# Mutating a minibinder against Bifidobacterium flavodoxin

Target flavodoxin: MNKRKVVTYFSITGTTERAARLLVEAAGADVVPIEAQTPYSSADVDWRNKQSRCVAEHEDPALRPEIASAPNAGEYDVIFLGYPLWWEQAPNIIRSFLESQQWEGKTIIPFATSSSSISGSDGKHLHSSASDADWKEGRRITYRDTVQSLGRWIQQLGIE

Starting minibinder: NEEEEFLKLYEQYQAAEKRVLELAEKGDEDSDKLNELFDLLDEASEELAEYENEYGIYGMLVN

Predicted starting complex, target first:
């Protein structure tokens, strides 16, 4: 049975996007980015600046940034969900996406990028935003991952 | 000071990572060059992790 698969992701400077494109090739999936209504600039992700947008979002965990475009989960059986780690969690826009969809009967597989930390890559912190989904344990994708290594991971997930 | 040292490491990490992204986008598959960059990123990432723990920023140098 052929599962309809999409890789969707939020990326600002290209790191998460690169990971997503490797995964698209490994999984044989469609690719559709999650795009914010107000795009993020480099200044917006400067955690050193307490006035930056990323810090403001961290300090207001209930904030839901508006989405300009994202995939329709209804078209897919398996959704790979990619994000950079912000303070060991997904950026709030990932919750905006999750909370805008119906997930019953669908599998969500997180993947994250980070400069060092793995914590938050499993996606468990996101389950409350899509409790009706069949969540698989996510992982960190690094710059050393390849189409082949990701293919082995996908086989281990048992998603057919 | 430690903050100054951290910022220099951070800039080195960002430069190497940007170069990786450029090579990937260009389709330049020179594996020796990529492996050199990966080694630099591994070394910098290990040192940065100690500072990231101290500053509470845990791996958020990439987007």
């Amino acid at each position: 049975m052929n599962k309809r698969k999409v890789v969707t992701y939020f990326s600002i400077t290209g790191t998460t996007e690169r990971a997503a494109r490797l995964l698209v090739e490994a999984a044989g999936a469609d690719v559709v980015p999650i795009e914010a209504q107000t795009p993020y600039s480099s200044a917006d992700v400067d955690w050193r600046n307490k006035q930056s947008r990323c810090v403001a979002e961290h300090e207001d965990p209930a904030l839901r940034p508006e989405i300009a475009s994202a995939p329709n989960a209804g078209e897919y059986d398996v959704i790979f969900l990619g994000y950079p780690l912000w303070w060991e969690q997904a950026p709030n826009i990932i919750r905006s996406f999750l909370e805008s969809q119906q997930w019953e009967g669908k599998t969500i597989i997180p993947f994250a990028t980070s400069s060092s930390s793995i914590s938050g890559s499993d996606g468990k912190h996101l389950h409350s935003s899509a409790s009706d989904a069949d969540w698989k344990e996510g992982r960190r994708i690094t710059y050393r991952d390849t189409v082949q290594s990701l293919g082995r991971w996908i086989q281990q997930l048992g998603i057919e | 000071n430690e903050e100054e040292e951290f910022l220099k490491l951070y800039e080195q990490y960002q430069a190497a990572e940007k170069r990786v992204l450029e090579l990937a986008e260009k389709g330049d598959e020179d594996s020796d060059k990529l492996n050199e960059l990966f080694d630099l990123l591994d070394e910098a990432s290990e040192e940065l992790a100690e500072y990231e723990n101290e500053y509470g920023i845990y791996g958020m140098l990439v987007n």

The 63-residue binder had two helices and a C-terminal tail. Helix 1 ran past the target's Trp47, Ser115, Thr15 and Arg18, while helix 2 faced its Tyr143, Arg144 and serine-rich loop (Ser114 to Ser117). The tail lay among the target loops bearing Ser11, Trp47, Trp86 and Ser115.

All structures and binding outcomes here were computed, not measured. "The parent" means the best design going into each trial.

## Trial 1: Leu7→Val, Tyr13→Phe, Leu61→Lys

Together, Leu7→Val, Tyr13→Phe and Leu61→Lys were predicted to be highly detrimental to binding. In helix 1, Leu7 had grazed target Arg48 and Tyr13 had rested on target Ser115; the tail's Leu61 had contacted target Trp47 and Ser115. The variant could not be placed reliably. A lysine may have been hard to accommodate among those loops, but the mutations were not tested separately.

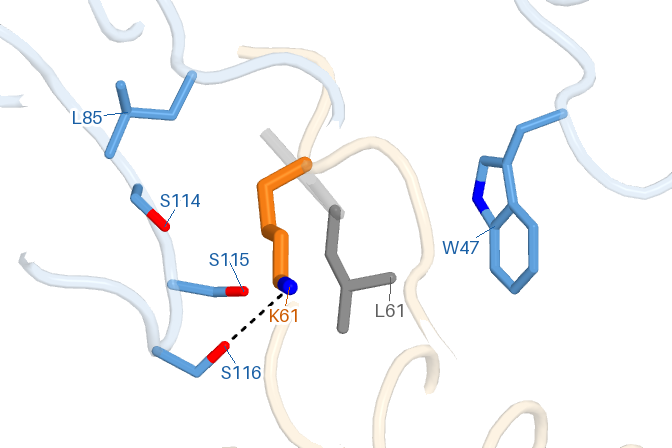
Leu61→Lys near target Trp47, Leu85 and Ser115, with the old side chain gray, the new one orange and target residues blue. In every panel, a dashed line is a polar contact in that particular model; the discussion ignores those that don't recur across predictions.

## Trial 2: Asn63→Gly

Modeling suggested that, upon Asn63→Gly, the binder gained affinity, and the mutation was kept. The terminal asparagine had touched target Ser11, Ile12, Thr13, Val45 and Trp86. Glycine retained backbone hydrogen bonds to Ser11 and Thr13, while binder Val62 took over bonding to Trp86. Binder Tyr10 replaced Phe6 against target Trp47, and binder Glu11 gained a salt bridge with target Arg48. Glycine's flexibility may have let the binder settle better.

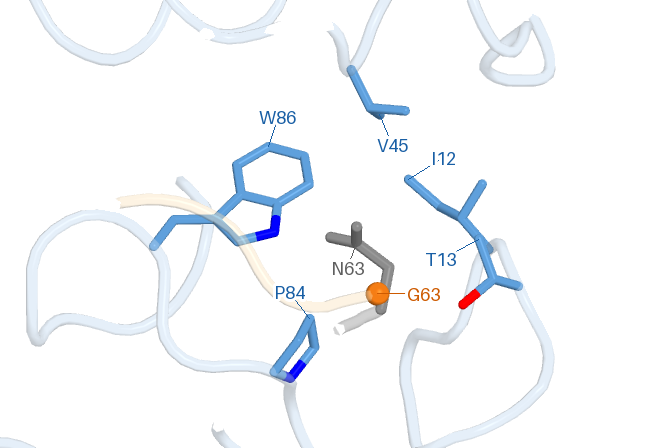
Asn63→Gly beside target Ile12, Thr13, Val45 and Trp86.

## Trial 3: Leu41→Val

With Leu41→Val, predicted binding came out much weaker than for the parent. Leu41, in helix 2, had packed against target Tyr143 and hydrogen-bonded to it through the backbone. No dependable complex emerged. Valine is shorter and less suited to helices, so it may have failed to support the ring.

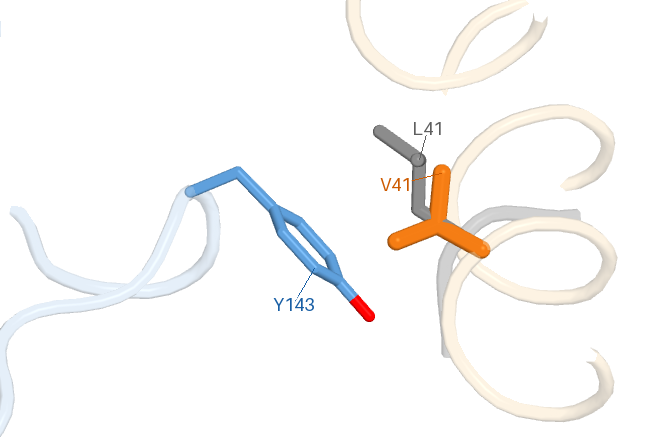
Leu41→Val next to target Tyr143.

## Trial 4: Leu41→Lys

The computed outcome of Leu41→Lys was a strongly destabilized complex. Again the binding geometry was uncertain. Lysine has the reach that valine lacks, but brings a charge to where leucine had met target Tyr143. Both results suggested that this position needed nonpolar bulk of the right shape.

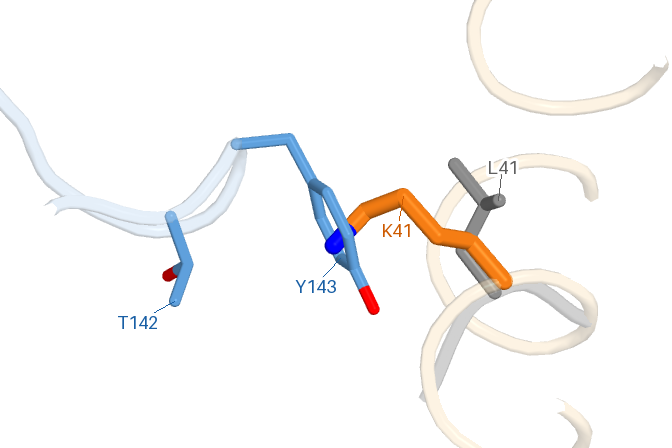
Leu41→Lys laid onto the earlier design's pose, near target Thr142 and Tyr143.

## Trial 5: Asp39→Phe

The Asp39→Phe variant was predicted to bind less tightly than the parent. Asp39, in helix 2, had formed a salt bridge with target Arg144. Phenylalanine hardly reached that arginine, and binder Phe38 lost contact with it too. An aromatic ring was apparently a poor trade for the charge pair.

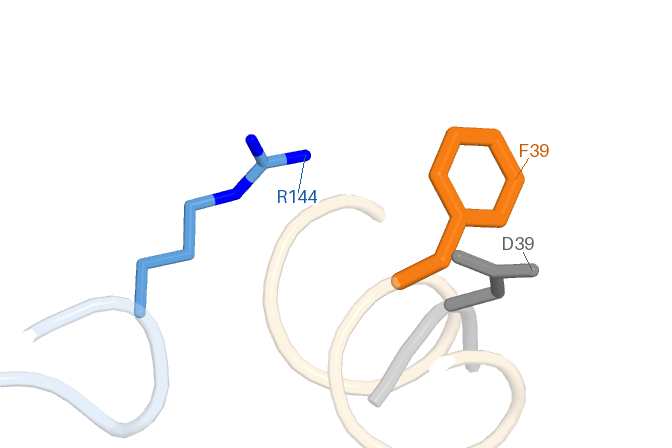
Asp39→Phe beside target Arg144.

## Trial 6: Leu48→His

Leu48→His was predicted to be very damaging to binding. This helix 2 leucine had only brushed target Ser115 and Ser116, and the variant had no trustworthy placement, so the contacts did not explain the loss. The leucine may have helped hold the binder's own fold together.

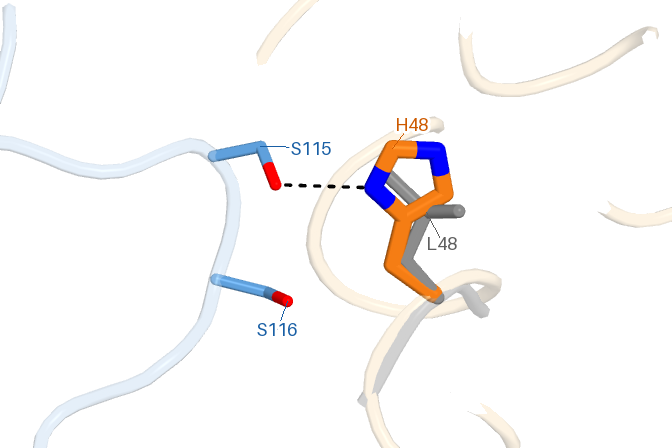
Leu48→His near target Ser115 and Ser116.

## Trial 7: Tyr13→Leu, Asn35→Glu, Met60→Val

Upon Tyr13→Leu, Asn35→Glu and Met60→Val, the modeled binder lost affinity. Leu13 still touched target Ser115, and Glu35 in helix 2 turned a marginal contact with target Arg144 into a salt bridge. In the tail, Val60 kept methionine's contacts with target Trp47 and Trp87 and added Trp86. However, binder Glu17 lost its hydrogen bond and packing with target Thr15, which may have outweighed these gains.

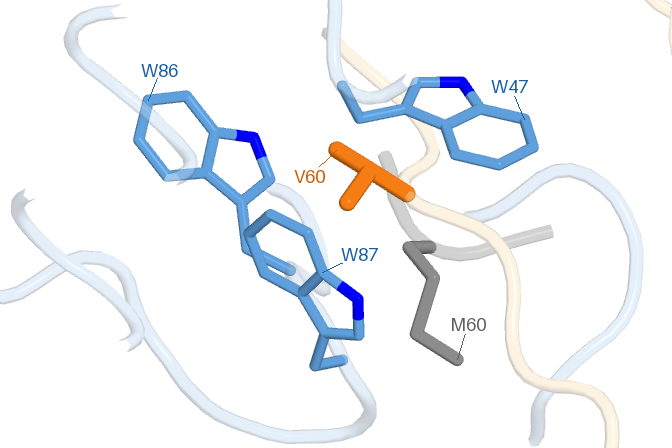
Met60→Val among target Trp47, Trp86 and Trp87.

## Trial 8: Tyr10→Val, Glu52→Lys, Leu61→Arg

With Tyr10→Val, Glu52→Lys and Leu61→Arg, computed binding came out far weaker than for the parent. Tyr10 had lain against target Trp47, Glu52 in helix 2 had hydrogen-bonded to target Ser116, and Leu61 had skimmed target Leu85 and Trp86. The new contacts could not be assigned reliably. As in trial 1, a positive charge at binder position 61 was one suspect among several.

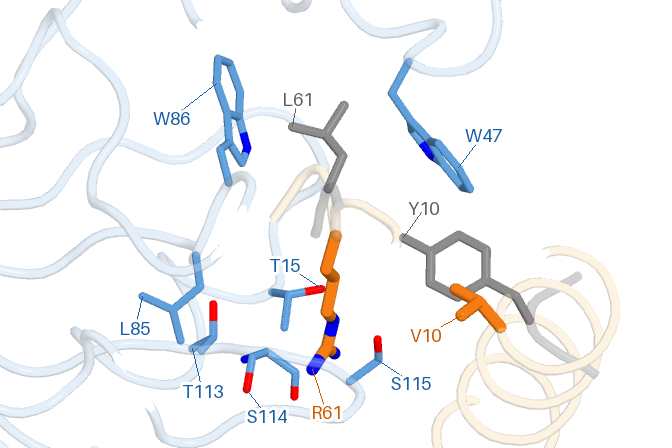
Leu61→Arg and Tyr10→Val with target Trp47, Leu85, Trp86 and Ser115.

## Trial 9: Asp42→Leu

Asp42→Leu destabilized the predicted complex. Asp42, in helix 2, had hydrogen-bonded to target Tyr143 and formed a salt bridge with target Arg144. Leucine offered only packing against the arginine, a contact that binder Phe38 lost. As at position 39, Arg144 seemed to prefer an acidic partner.

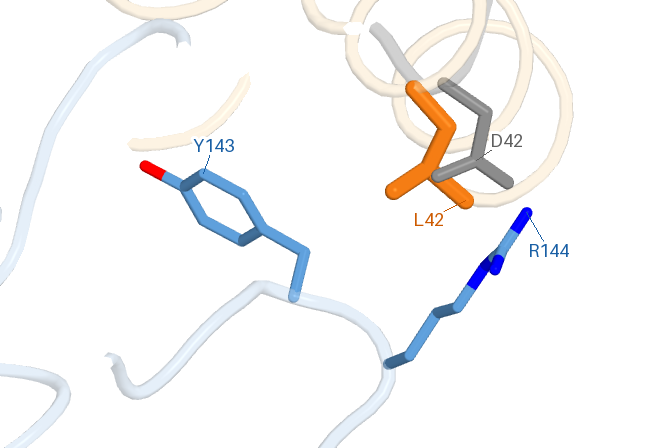
Asp42→Leu beside target Tyr143 and Arg144.

## Trial 10: Glu11→Asp, Leu61→Asp, Val62→Ala

The variant with Glu11→Asp, Leu61→Asp and Val62→Ala was predicted to bind far more tightly, and it became the parent. Where Leu61 had made little contact, Asp61 hydrogen-bonded to target Ser114 and Ser115, including the latter's backbone, while its own backbone bonded to target Leu85 and Trp86. Asp11 preserved the salt bridge with target Arg48, and Ala62 kept the bond to Trp86 while adding packing against target Val45.

Serine hydroxyls and backbone amides suit a short carboxylate, making Asp61 a plausible contributor, although no variant isolated it.

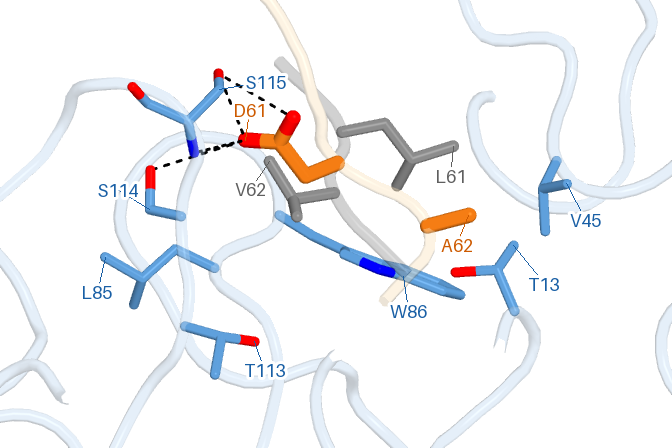
Leu61→Asp and Val62→Ala with target Val45, Leu85, Trp86, Ser114 and Ser115.

## Trial 11: Glu17→Lys, Leu48→Glu, Glu52→Asp

Applied together, Glu17→Lys, Leu48→Glu and Glu52→Asp were predicted to be severely detrimental. Binder Glu17, in helix 1, had hydrogen-bonded to target Thr15 and Tyr143, Leu48 had bordered the target's serine loop, and Glu52 had bonded to target Ser117. No credible bound arrangement was found. Reversing a charge, charging a nonpolar position and shortening a hydrogen-bonding side chain could each have contributed.

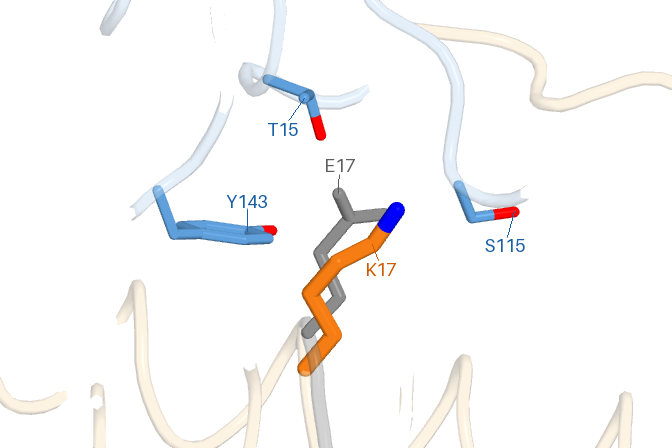
Glu17→Lys near target Thr15, Ser115 and Tyr143.

## Trial 12: Leu7→Ile

Modeling suggested that Leu7→Ile cost the binder affinity. Leucine had spanned target Trp47 and Arg48, whereas isoleucine reached only Arg48. Binder Phe6 picked up contact with Trp47, but binder Met60 lost its backbone hydrogen bond to it. Branching closer to the backbone probably disturbed the fit around this tryptophan.

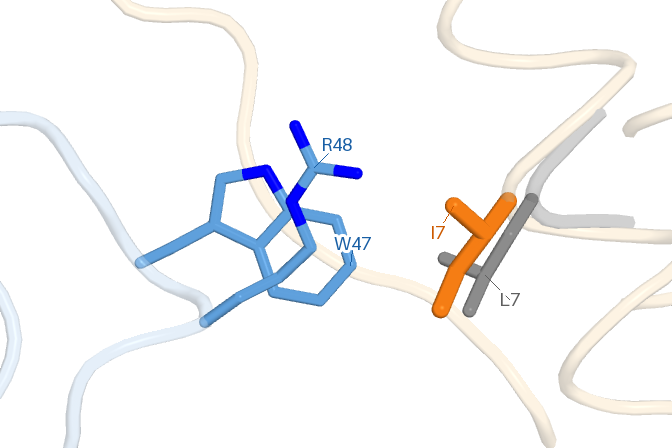
Leu7→Ile beside target Trp47 and Arg48.

## Trial 13: Tyr13→His

With Tyr13→His, predicted binding came out much weaker than for the parent. Histidine kept the packing against target Ser115 and even added a hydrogen bond to its backbone, so the local contacts did not explain the drop. Elsewhere, bonds from binder Ser45 to target Arg140 and from binder Ala62 to target Trp86 disappeared. The larger tyrosine ring may have braced the helices and tail.

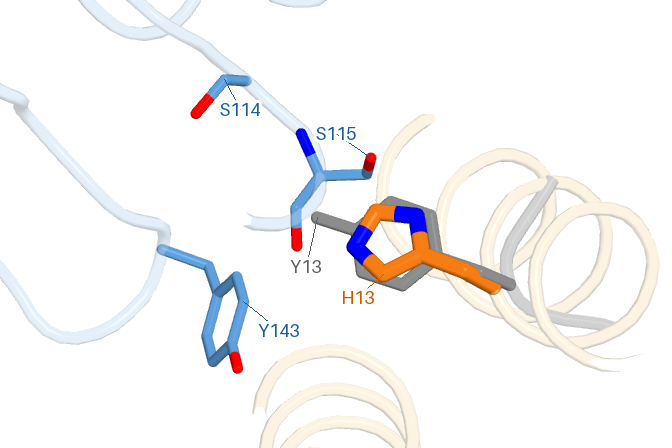
Tyr13→His near target Ser114, Ser115 and Tyr143.

## Trial 14: Ala24→Glu

The computed outcome of Ala24→Glu was a more stable complex, and the mutation was carried forward. Ala24, late in helix 1, had made no consistent contact. Glutamate reached target Arg18, packing against it and forming a salt bridge, while binder Leu48 settled onto target Ser115. The gain likely came from giving a target charge a partner at a previously unused position.

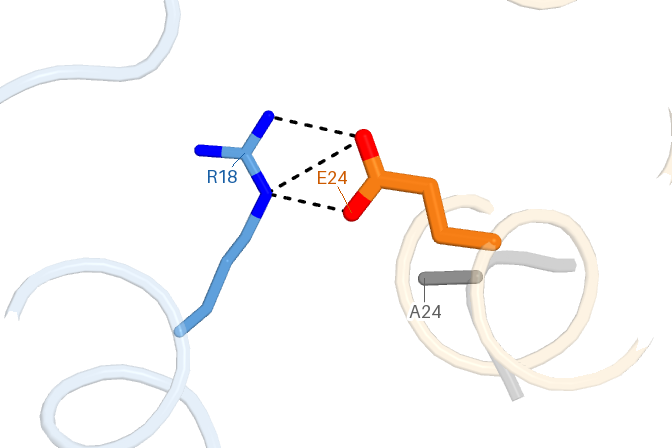
Ala24→Glu beside target Arg18.

## Trial 15: Tyr13→Lys, Glu52→Lys, Asp61→Ser

The variant with Tyr13→Lys, Glu52→Lys and Asp61→Ser was predicted to bind far less tightly than the parent. Lys52 turned a like-charge approach to target Glu88 into a salt bridge but gave up target Ser117. Ser61 kept much of aspartate's network, though not the hydrogen bond to target Ser114. Lys13 stayed on target Ser115 but brought positive charge close to target Arg140, and binder Glu17 lost its bonds to target Thr15 and Tyr143. The new salt bridge apparently could not offset the rest.

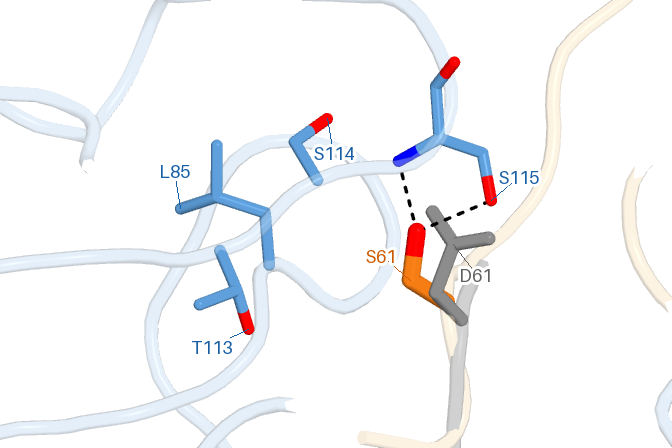
Asp61→Ser with target Leu85, Ser114 and Ser115.

## Trial 16: Tyr13→Ile, Phe38→Gln, Glu52→Pro

In combination, Tyr13→Ile, Phe38→Gln and Glu52→Pro were predicted to harm binding greatly. Ile13 scarcely reached target Ser115, while Gln38 in helix 2 preserved the packing against target Tyr143. Pro52 lost the contact with target Ser117 and may have distorted its helix. Binder Glu17 again let go of target Thr15, as in trials 7 and 15, which had also removed the aromatic ring at binder position 13.

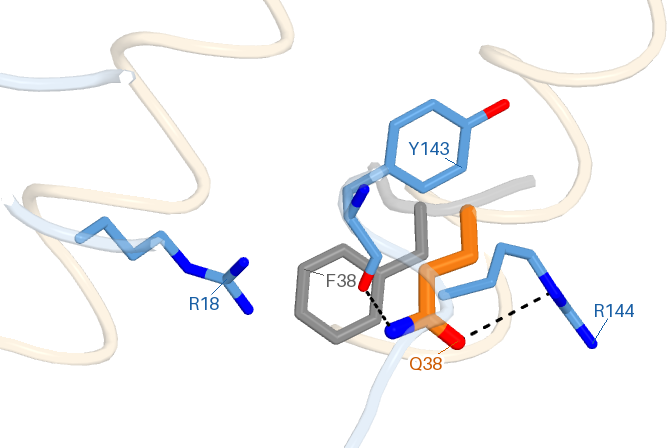
Phe38→Gln near target Arg18, Tyr143 and Arg144.

## Trial 17: Met60→Ala

Modeling suggested that, upon Met60→Ala, the binder roughly retained its affinity, and the parent stayed in place. Alanine lost methionine's reach to target Val45 and Cys54, and the tail shed some backbone hydrogen bonds. Packing against target Trp47, Trp86 and Trp87 survived, so the long side chain appeared dispensable.

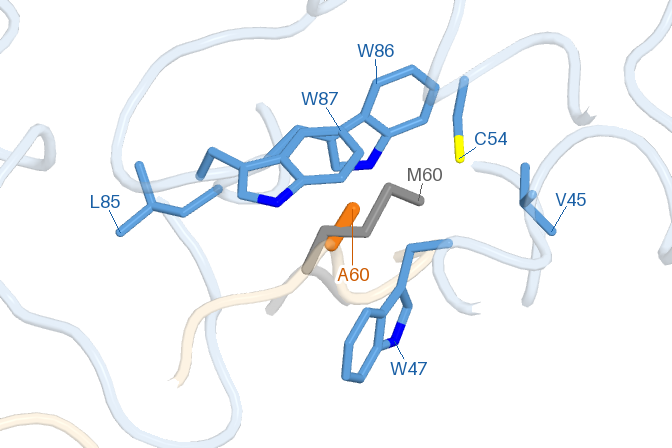
Met60→Ala among target Val45, Trp47, Cys54, Trp86 and Trp87.

## Trial 18: Tyr58→Leu

With Tyr58→Leu, computed binding came out about equal to the parent's, and the mutation was not kept. This tail tyrosine had touched target Trp87 and Glu88. Leucine held only Glu88, while binder Leu7 gained a backbone hydrogen bond to target Arg48. The ring seemed to contribute little here.

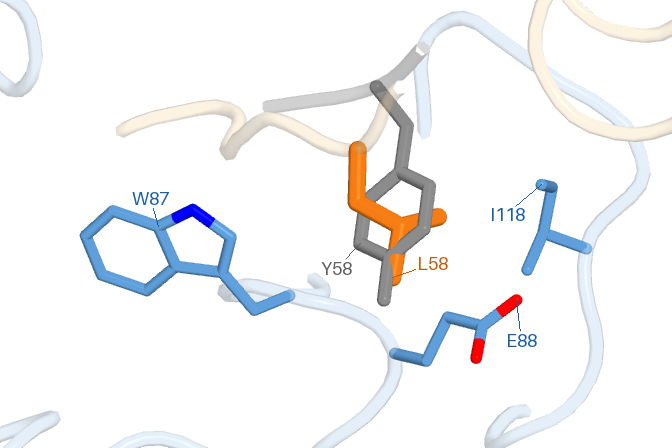
Tyr58→Leu near target Trp87, Glu88 and Ile118.

## Trial 19: Ala49→Ile, Gly59→Thr, Met60→Ala

Together, Ala49→Ile, Gly59→Thr and Met60→Ala stabilized the predicted complex, and all were kept. In helix 2, Ala49 had only grazed target Ser116, whereas isoleucine packed against both it and target Ile118. Thr59 preserved glycine's backbone bond to target Trp87, adding contact with target Trp47 and a hydrogen bond to Ser116. Ala60 stayed against the target's tryptophans, though binder Asp61 lost its bonds to target Leu85 and Ser114. Since Met60→Ala alone had been neutral, the gain probably involved Ile49, Thr59 or both.

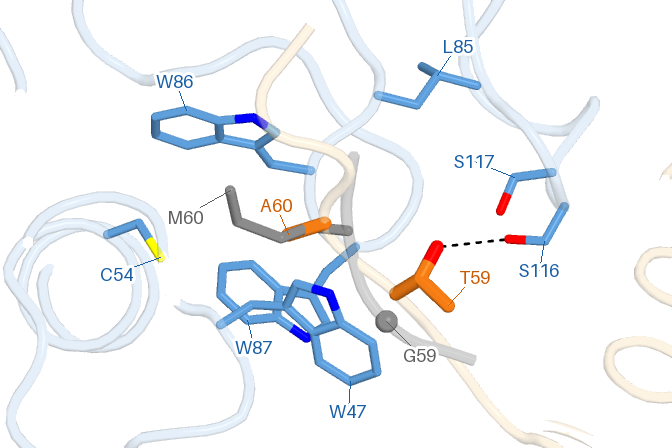
Met60→Ala and Gly59→Thr with target Trp47, Trp86, Trp87 and Ser116.

## The resulting design

The best design came from trial 19 and was predicted to bind far better than the start, with a confidently modeled interface. It carried Glu11→Asp, Ala24→Glu, Ala49→Ile, Gly59→Thr, Met60→Ala, Leu61→Asp, Val62→Ala and Asn63→Gly.

Final sequence: NEEEEFLKLYDQYQAAEKRVLELEEKGDEDSDKLNELFDLLDEASEELIEYENEYGIYTADAG

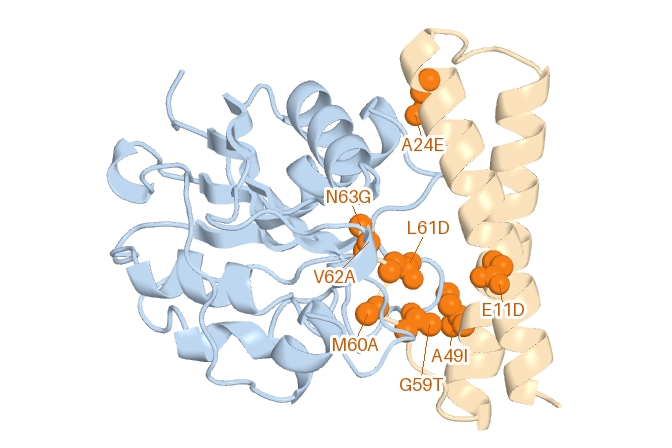
The whole final complex, with the target pale blue, the binder pale orange and side chains that differ from the start as orange spheres.

## What this target wants from a binder

The predictions favored acidic side chains facing the target's arginines: binder position 11 for Arg48, 24 for Arg18, and 39 and 42 for Arg144. They also favored keeping binder Leu7 against target Trp47, Tyr13 and Leu48 by target Ser115, and Leu41 against target Tyr143. Binder Glu17's bond to target Thr15 looked valuable, though that evidence came only from combined mutations.

In the tail, the predictions favored compact residues, with glycine at 63 and, as parts of combinations, threonine at 59, aspartate at 61 and alanine at 62. Isoleucine at 49 in helix 2, reaching target Ile118, likewise belonged to a favorable combination. Position 58 tolerated leucine, and 60 tolerated alanine.

They argued against hydrophobic replacements for the acids at binder positions 39 and 42, a shorter or charged residue at 41, isoleucine at 7 and histidine at 48. Every variant that replaced Tyr13 or put a positive charge at 61 was also predicted to bind more weakly, though most of those carried other mutations.